Reading a minibinder interface on the toxin RelE

W53, a tryptophan in a loop of the target, offers a binder both a broad aromatic face and backbone groups for hydrogen bonding. The target is the addiction module toxin RelE from an Actinomycetota bacterium, and the site also takes in a helical stretch and some arginine-rich strands. All structures here are computed, and each effect on binding is a prediction from the modelled interface, not a measurement.

Target sequence: MPSLIQYLEDFNGETPFIRWFFESLTQEEQDFVDFVLDGVLSSSGIDLLSGNWLKDLGDNLYQLRLRILGSDGRARILLRVFLTFFPNDEILIISGYCKLRNPGSANQKFEIDRAKQLLKQWKSKSDTMWNPT

The starting binder has 63 residues and meets the target through its first helix, third helix and tail: MREELVELFRQLGAAFIAGDQDEIQRVMEQIEAVNERAGSPKLSKLIDLFISFLLAGLREDDD

A model of the two together, with the target as the first chain:
């Protein structure tokens, strides 16, 4: 059974991944990401760690690696999607980042740290806000 | 058409993960049939991107 894909909402009710998806990606990139999420991620999930499609960043944070090489062997599309897995066959998409258009280790560190912070805030909200007893 | 292609992409992904060459070939033949029926350059490009994505994951990633 394919997993249910959900998108993280921040404290303002905004969805960082959805905004990035529509504001920062070309139509080709949107179609590609959409099919990878719906096709491979939802059905194969954690099994994508068997190759370089998915990387474990620790603390149940993962990086989906969407890489397309051009004929010269250099990346033509280089996207990173941060996500976490839930036990109930759900996947929470946290944020996305275009590495090709924003290169460098400082940008990568910033985006990993941002994904960690978003997830931490999301978990805090879920654990405490709606437990009145 | 979209639903049919998504299901084939799911099968192809699972076959790549398993390293099942016969299954990869079987699913690729079905994808090619969908592509021929559609006759769409956009769909053909998307199929090429998806296959390239799967192949890239079998190679070590320096980034």

Each candidate makes one substitution in the parent, the leading binder at that point.

1. Binder F53, in the third helix, rests against target F32, V36, W53 and L66. Is complex formation predicted to be favoured or disfavoured by F53->K? Strongly disfavoured. The candidate cannot be placed reliably on the target, probably because a charged lysine is a poor substitute for a ring among nonpolar neighbours.

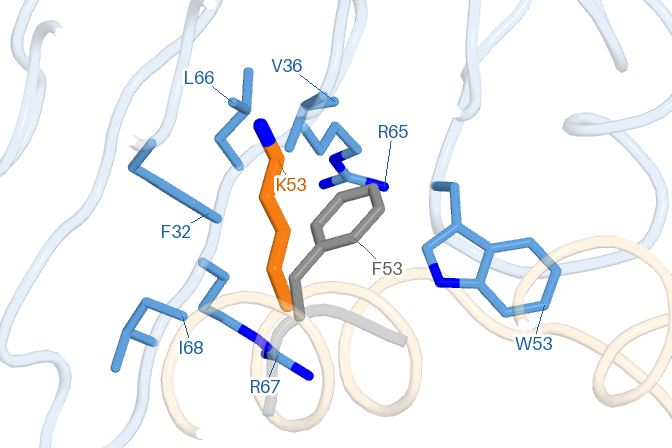
F53->K overlaid on the parent's pose near target F32, V36, W53 and L66, with the old side chain gray, the new one orange and target residues blue. Only one of the repeated predictions is pictured each time, with dashes for its possible hydrogen bonds; the text counts only contacts that most of the models share.

2. Binder G57, late in the third helix, forms a main-chain hydrogen bond with the backbone of target N52. Is G57->Y expected to enhance or reduce affinity? It is expected to reduce it sharply. No dependable bound arrangement emerges, which suggests that backbones this close leave no room for tyrosine.

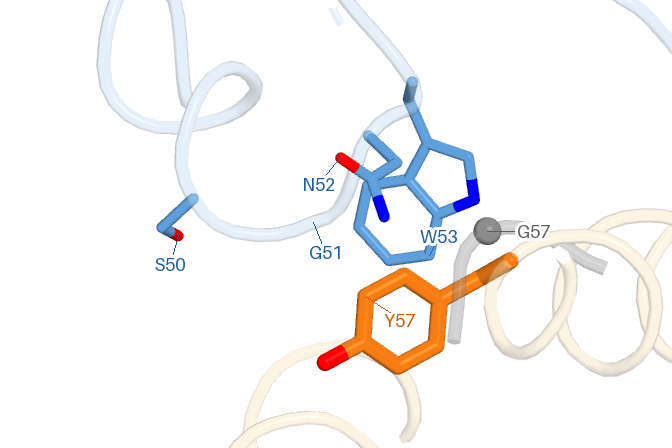
G57->Y beside target S50, G51, N52 and W53.

3. Binder R59, in the tail, has a backbone hydrogen bond with target N52. Is it true that R59->K would leave predicted binding unaffected? Yes, essentially. Lysine retains that bond and adds another with target R67. The charge is conserved, and backbone bonding probably depends little on this side chain.

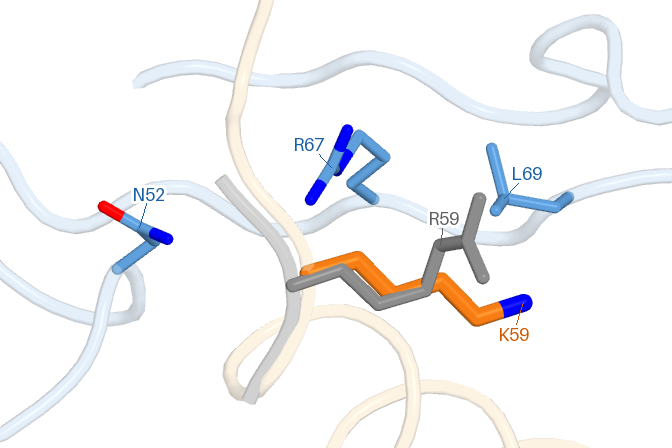
R59->K with target N52, R67 and L69.

4. Binder L46, in the third helix, lies against target D31 and F35. Is L46->E worth synthesizing if the goal is tighter predicted binding? No, it probably binds worse. Glutamate still reaches F35 but brings its negative charge close to D31, a likely source of repulsion. Binder R2 also loses its salt bridge to target D34.

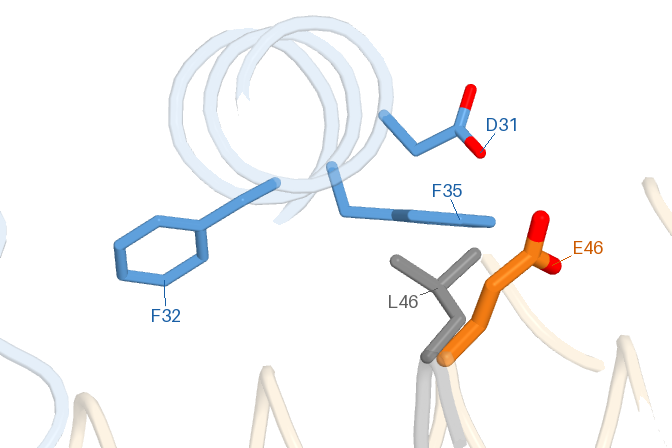
L46->E next to target D31, F32 and F35.

5. The parent still has L46 against target D31 and F35. Does the model find complex formation favoured or disfavoured by L46->I? Favoured, and this candidate becomes the parent. Isoleucine keeps both neighbours, while binder F9 and R10 make new contacts with target G39 and binder I17 reaches target L48. Binder S52 leaves target I68. The differently branched, uncharged side chain may seat the helices better, though its own contacts do not explain the gain.

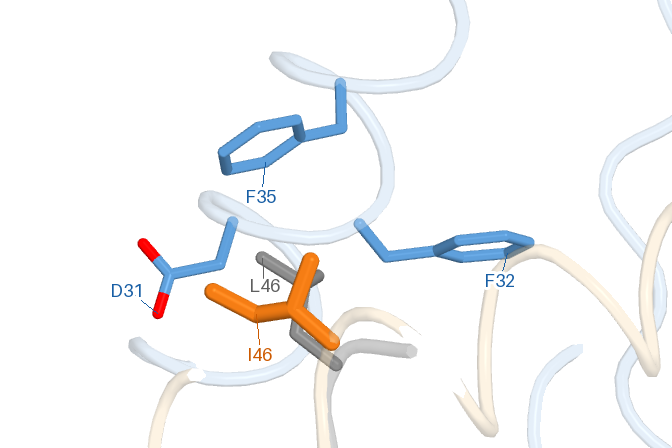
L46->I with target D31, F32 and F35.

6. Binder D62, in the tail, only grazes target R67. Should D62->S be expected to raise or lower affinity? Neither, by prediction. Serine is just as marginal, and the parent stays. Some polar links elsewhere disappear, including the salt bridge from binder D63 to target R80, so these seem to contribute little.

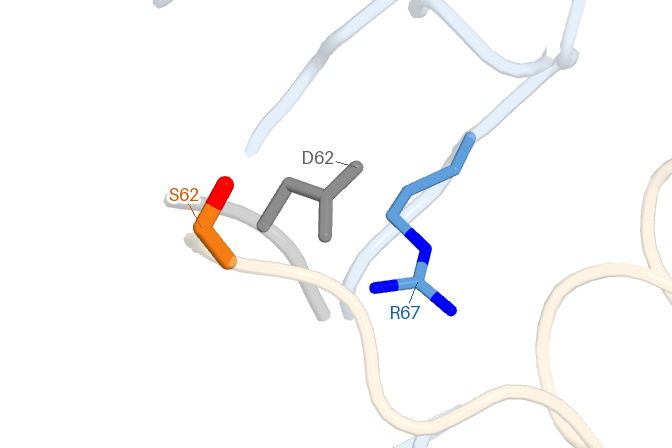
D62->S near target R67.

7. Binder L54, in the third helix, leans on target W53 and has a backbone hydrogen bond with it. Would predicted binding be unaffected by L54->W? No, it is predicted to drop. Tryptophan keeps those interactions and reaches target V40 and L48, but binder R2 and V6 lose contact with target F35. The larger ring may lever the first helix away, so extra local contact need not help overall.

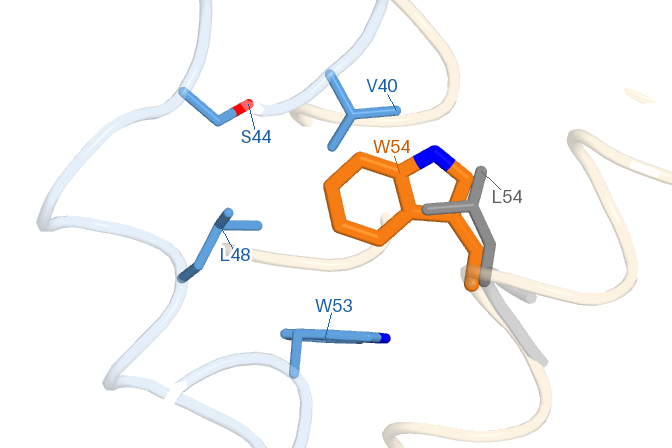
L54->W among target V40, S44, L48 and W53.

8. Binder G13, in the first helix, just brushes target V40 and S44. For tighter binding, do the predictions recommend making G13->A? No, it probably binds worse. The added methyl meets V40, but binder I17 parts from target L48 and binder F50 from target V36. Even a methyl may act as a wedge here.

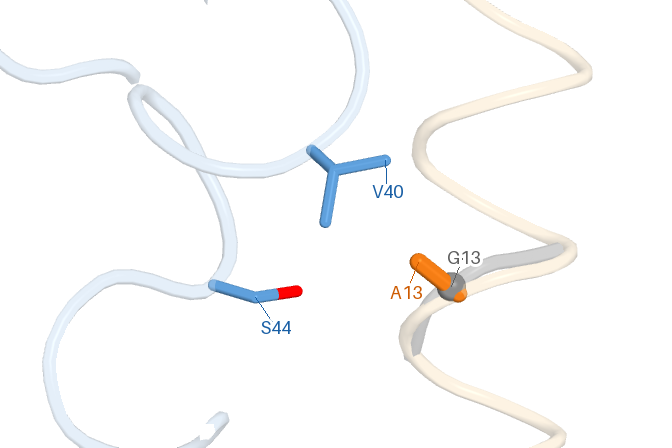
G13->A facing target V40 and S44.

9. Binder F9, in the first helix, sits against target F35 and G39. Is the modelled complex favoured or disfavoured by F9->N? Heavily disfavoured. Asparagine hardly reaches F35, and binder R2 and V6 lose contact with it too. A small polar amide apparently cannot replace the ring that holds this helix against the target.

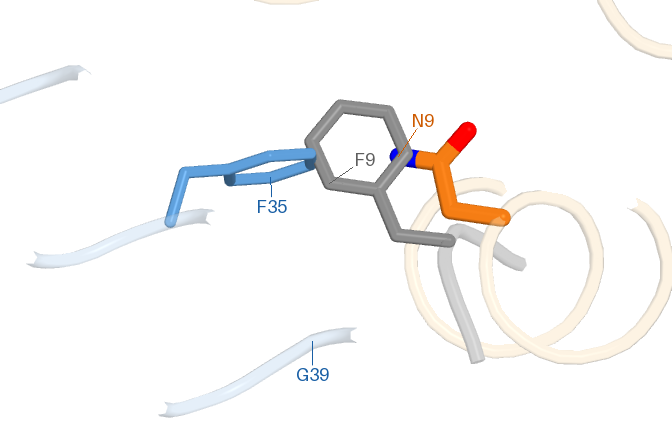
F9->N with target F35 and G39.

10. Binder F50, in the third helix, contacts target V36 and V40. Is F50->M expected to be affinity-enhancing or affinity-reducing? It is expected to be enhancing, and it joins I46 in the new parent. Methionine touches target F32, F35 and V36, while binder L54 takes over V40. Although the contacts of binder F9 and R10 with target G39 are reduced, the flexible chain plausibly fits this nonpolar surface better than a rigid ring.

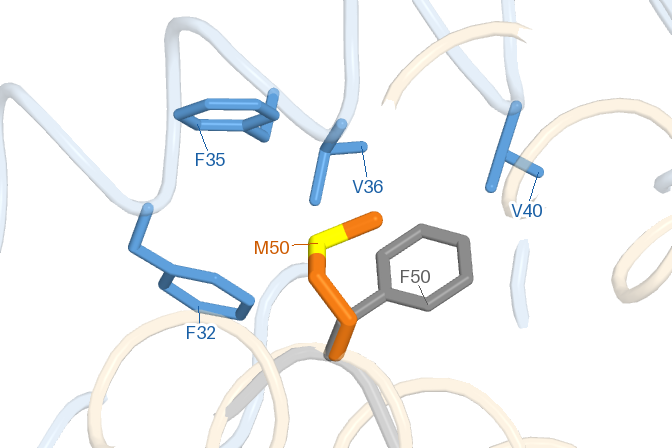
F50->M among target F32, F35, V36 and V40.

11. In this parent, binder F53 touches target F32, V36, V40, W53 and L66. Is it true that F53->I would leave modelled binding as it is? No, it is predicted to fall steeply. As with lysine, the model finds no trustworthy placement. Since isoleucine is nonpolar, hydrophobicity alone seems insufficient, and the ring's size and flat shape probably matter.

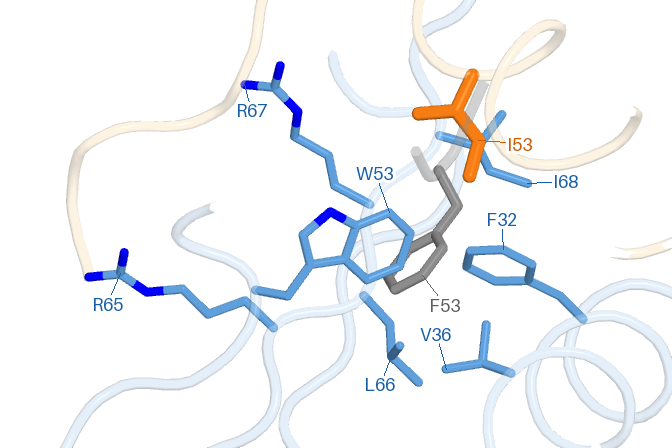
F53->I overlaid on the parent's pose near target F32, V36, W53 and L66.

12. Binder R10, in the first helix, contacts target P2, G39 and S43, and forms both a salt bridge with target D38 and a hydrogen bond to its backbone. Is R10->H worth making for a predicted gain in affinity? Probably not, as computed binding looks unchanged. Histidine gives up the salt bridge, keeps the rest and adds a main-chain bond with G39, so the charge pair appears dispensable.

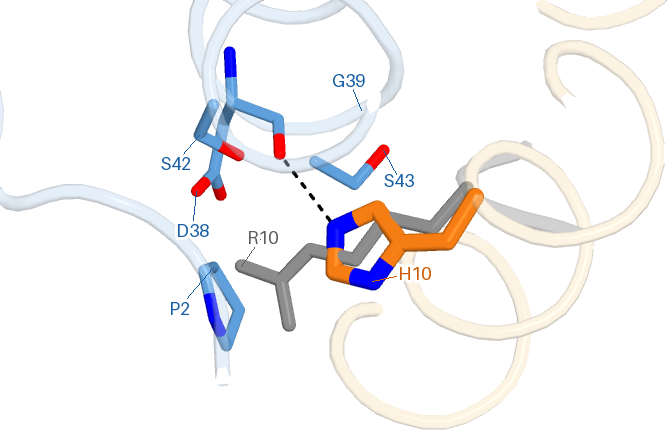
R10->H with target P2, D38, G39 and S43.

13. Binder F16, in the first helix, lies against target W53. Is complex formation computed to be favoured or disfavoured by F16->A? Disfavoured. Alanine still touches W53, but binder L54 loses its backbone bond to that residue, and binder I17 slips off target L48. A methyl presumably supports the tryptophan less well than a ring does.

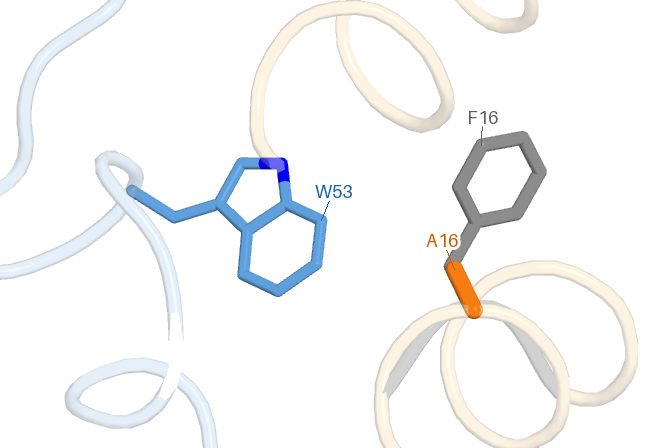
F16->A beside target W53.

14. Binder A56, in the third helix, has a backbone hydrogen bond with target R67. Is A56->V expected to strengthen or weaken binding? It is expected to do neither. Valine trades that bond for packing against target R67 and L69, and the two effects may roughly cancel.

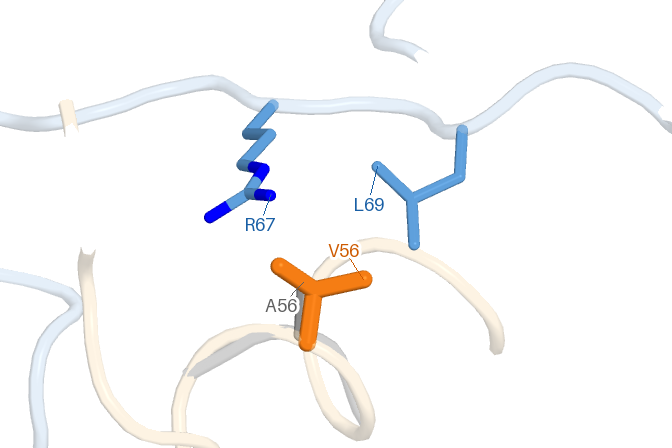
A56->V with target R67 and L69.

15. The parent retains R10, paired with target D38 and touching target P2, G39 and S43. Would the charge reversal R10->E leave predicted binding unaffected? Yes, essentially. Glutamate keeps G39 and S43 but loses P2 and D38. Together with the histidine result, this suggests that the position is indifferent to charge.

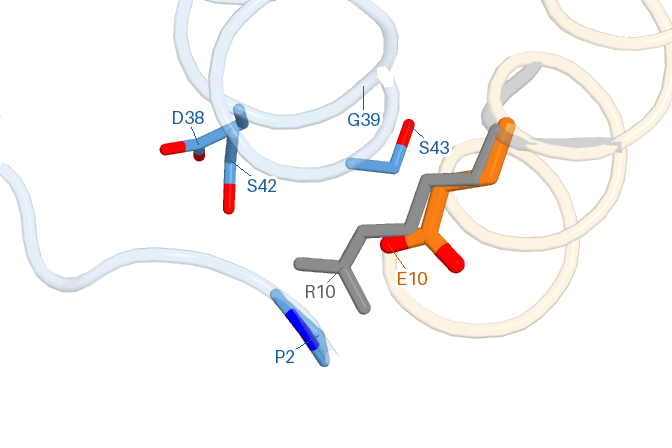
R10->E near target P2, D38, G39 and S43.

16. Binder D63, in the tail, forms a salt bridge with target R80. Does D63->Y merit synthesis on the grounds of predicted affinity? Probably not, since modelled binding is about the same. Tyrosine rests on target L69, and a backbone hydrogen bond with R80 replaces the salt bridge. The chain end is probably flexible enough to accept either arrangement.

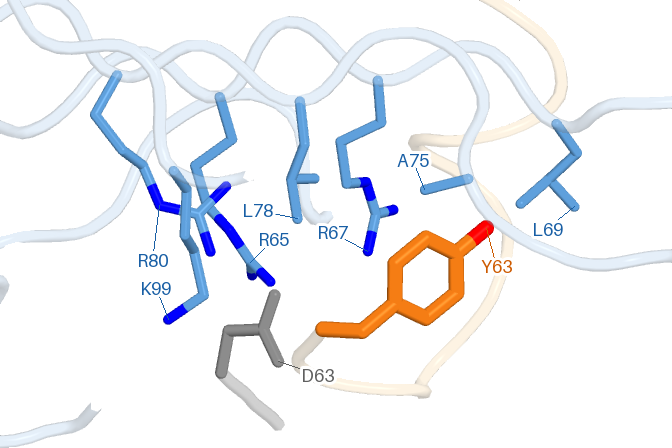
D63->Y with target R65, R67, L69 and R80.

The best design overall is candidate 10, which carries L46->I + F50->M. Its interface is confidently modelled, and it is predicted to bind far better than the starting binder.

Final sequence: MREELVELFRQLGAAFIAGDQDEIQRVMEQIEAVNERAGSPKLSKIIDLMISFLLAGLREDDD

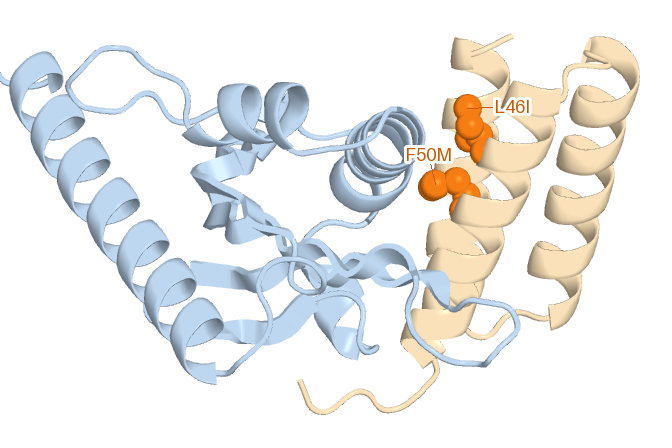
The whole final complex, with the target pale blue, the binder pale orange and the side chains that differ from the start as orange spheres.

On this target, the predictions favour close nonpolar coverage of the surface running from F32, F35, V36 and V40 to W53. Binder F53 and F9 carry much of the interface, and F16 adds support at target W53, so all are best kept as aromatic rings. Isoleucine is preferred at binder position 46, flexible methionine at 50, and leucine over tryptophan at 54. Glycine is favoured at binder positions 13 and 57, where space appears tight.

The predictions argue against a negative charge facing target D31, smaller or polar replacements for the rings at binder positions 9, 16 and 53, and added bulk at 13, 54 or 57. Binder positions 10, 56, 59, 62 and 63 tolerate the substitutions tried, which suggests that the shape of the nonpolar core matters more than the salt bridges around it.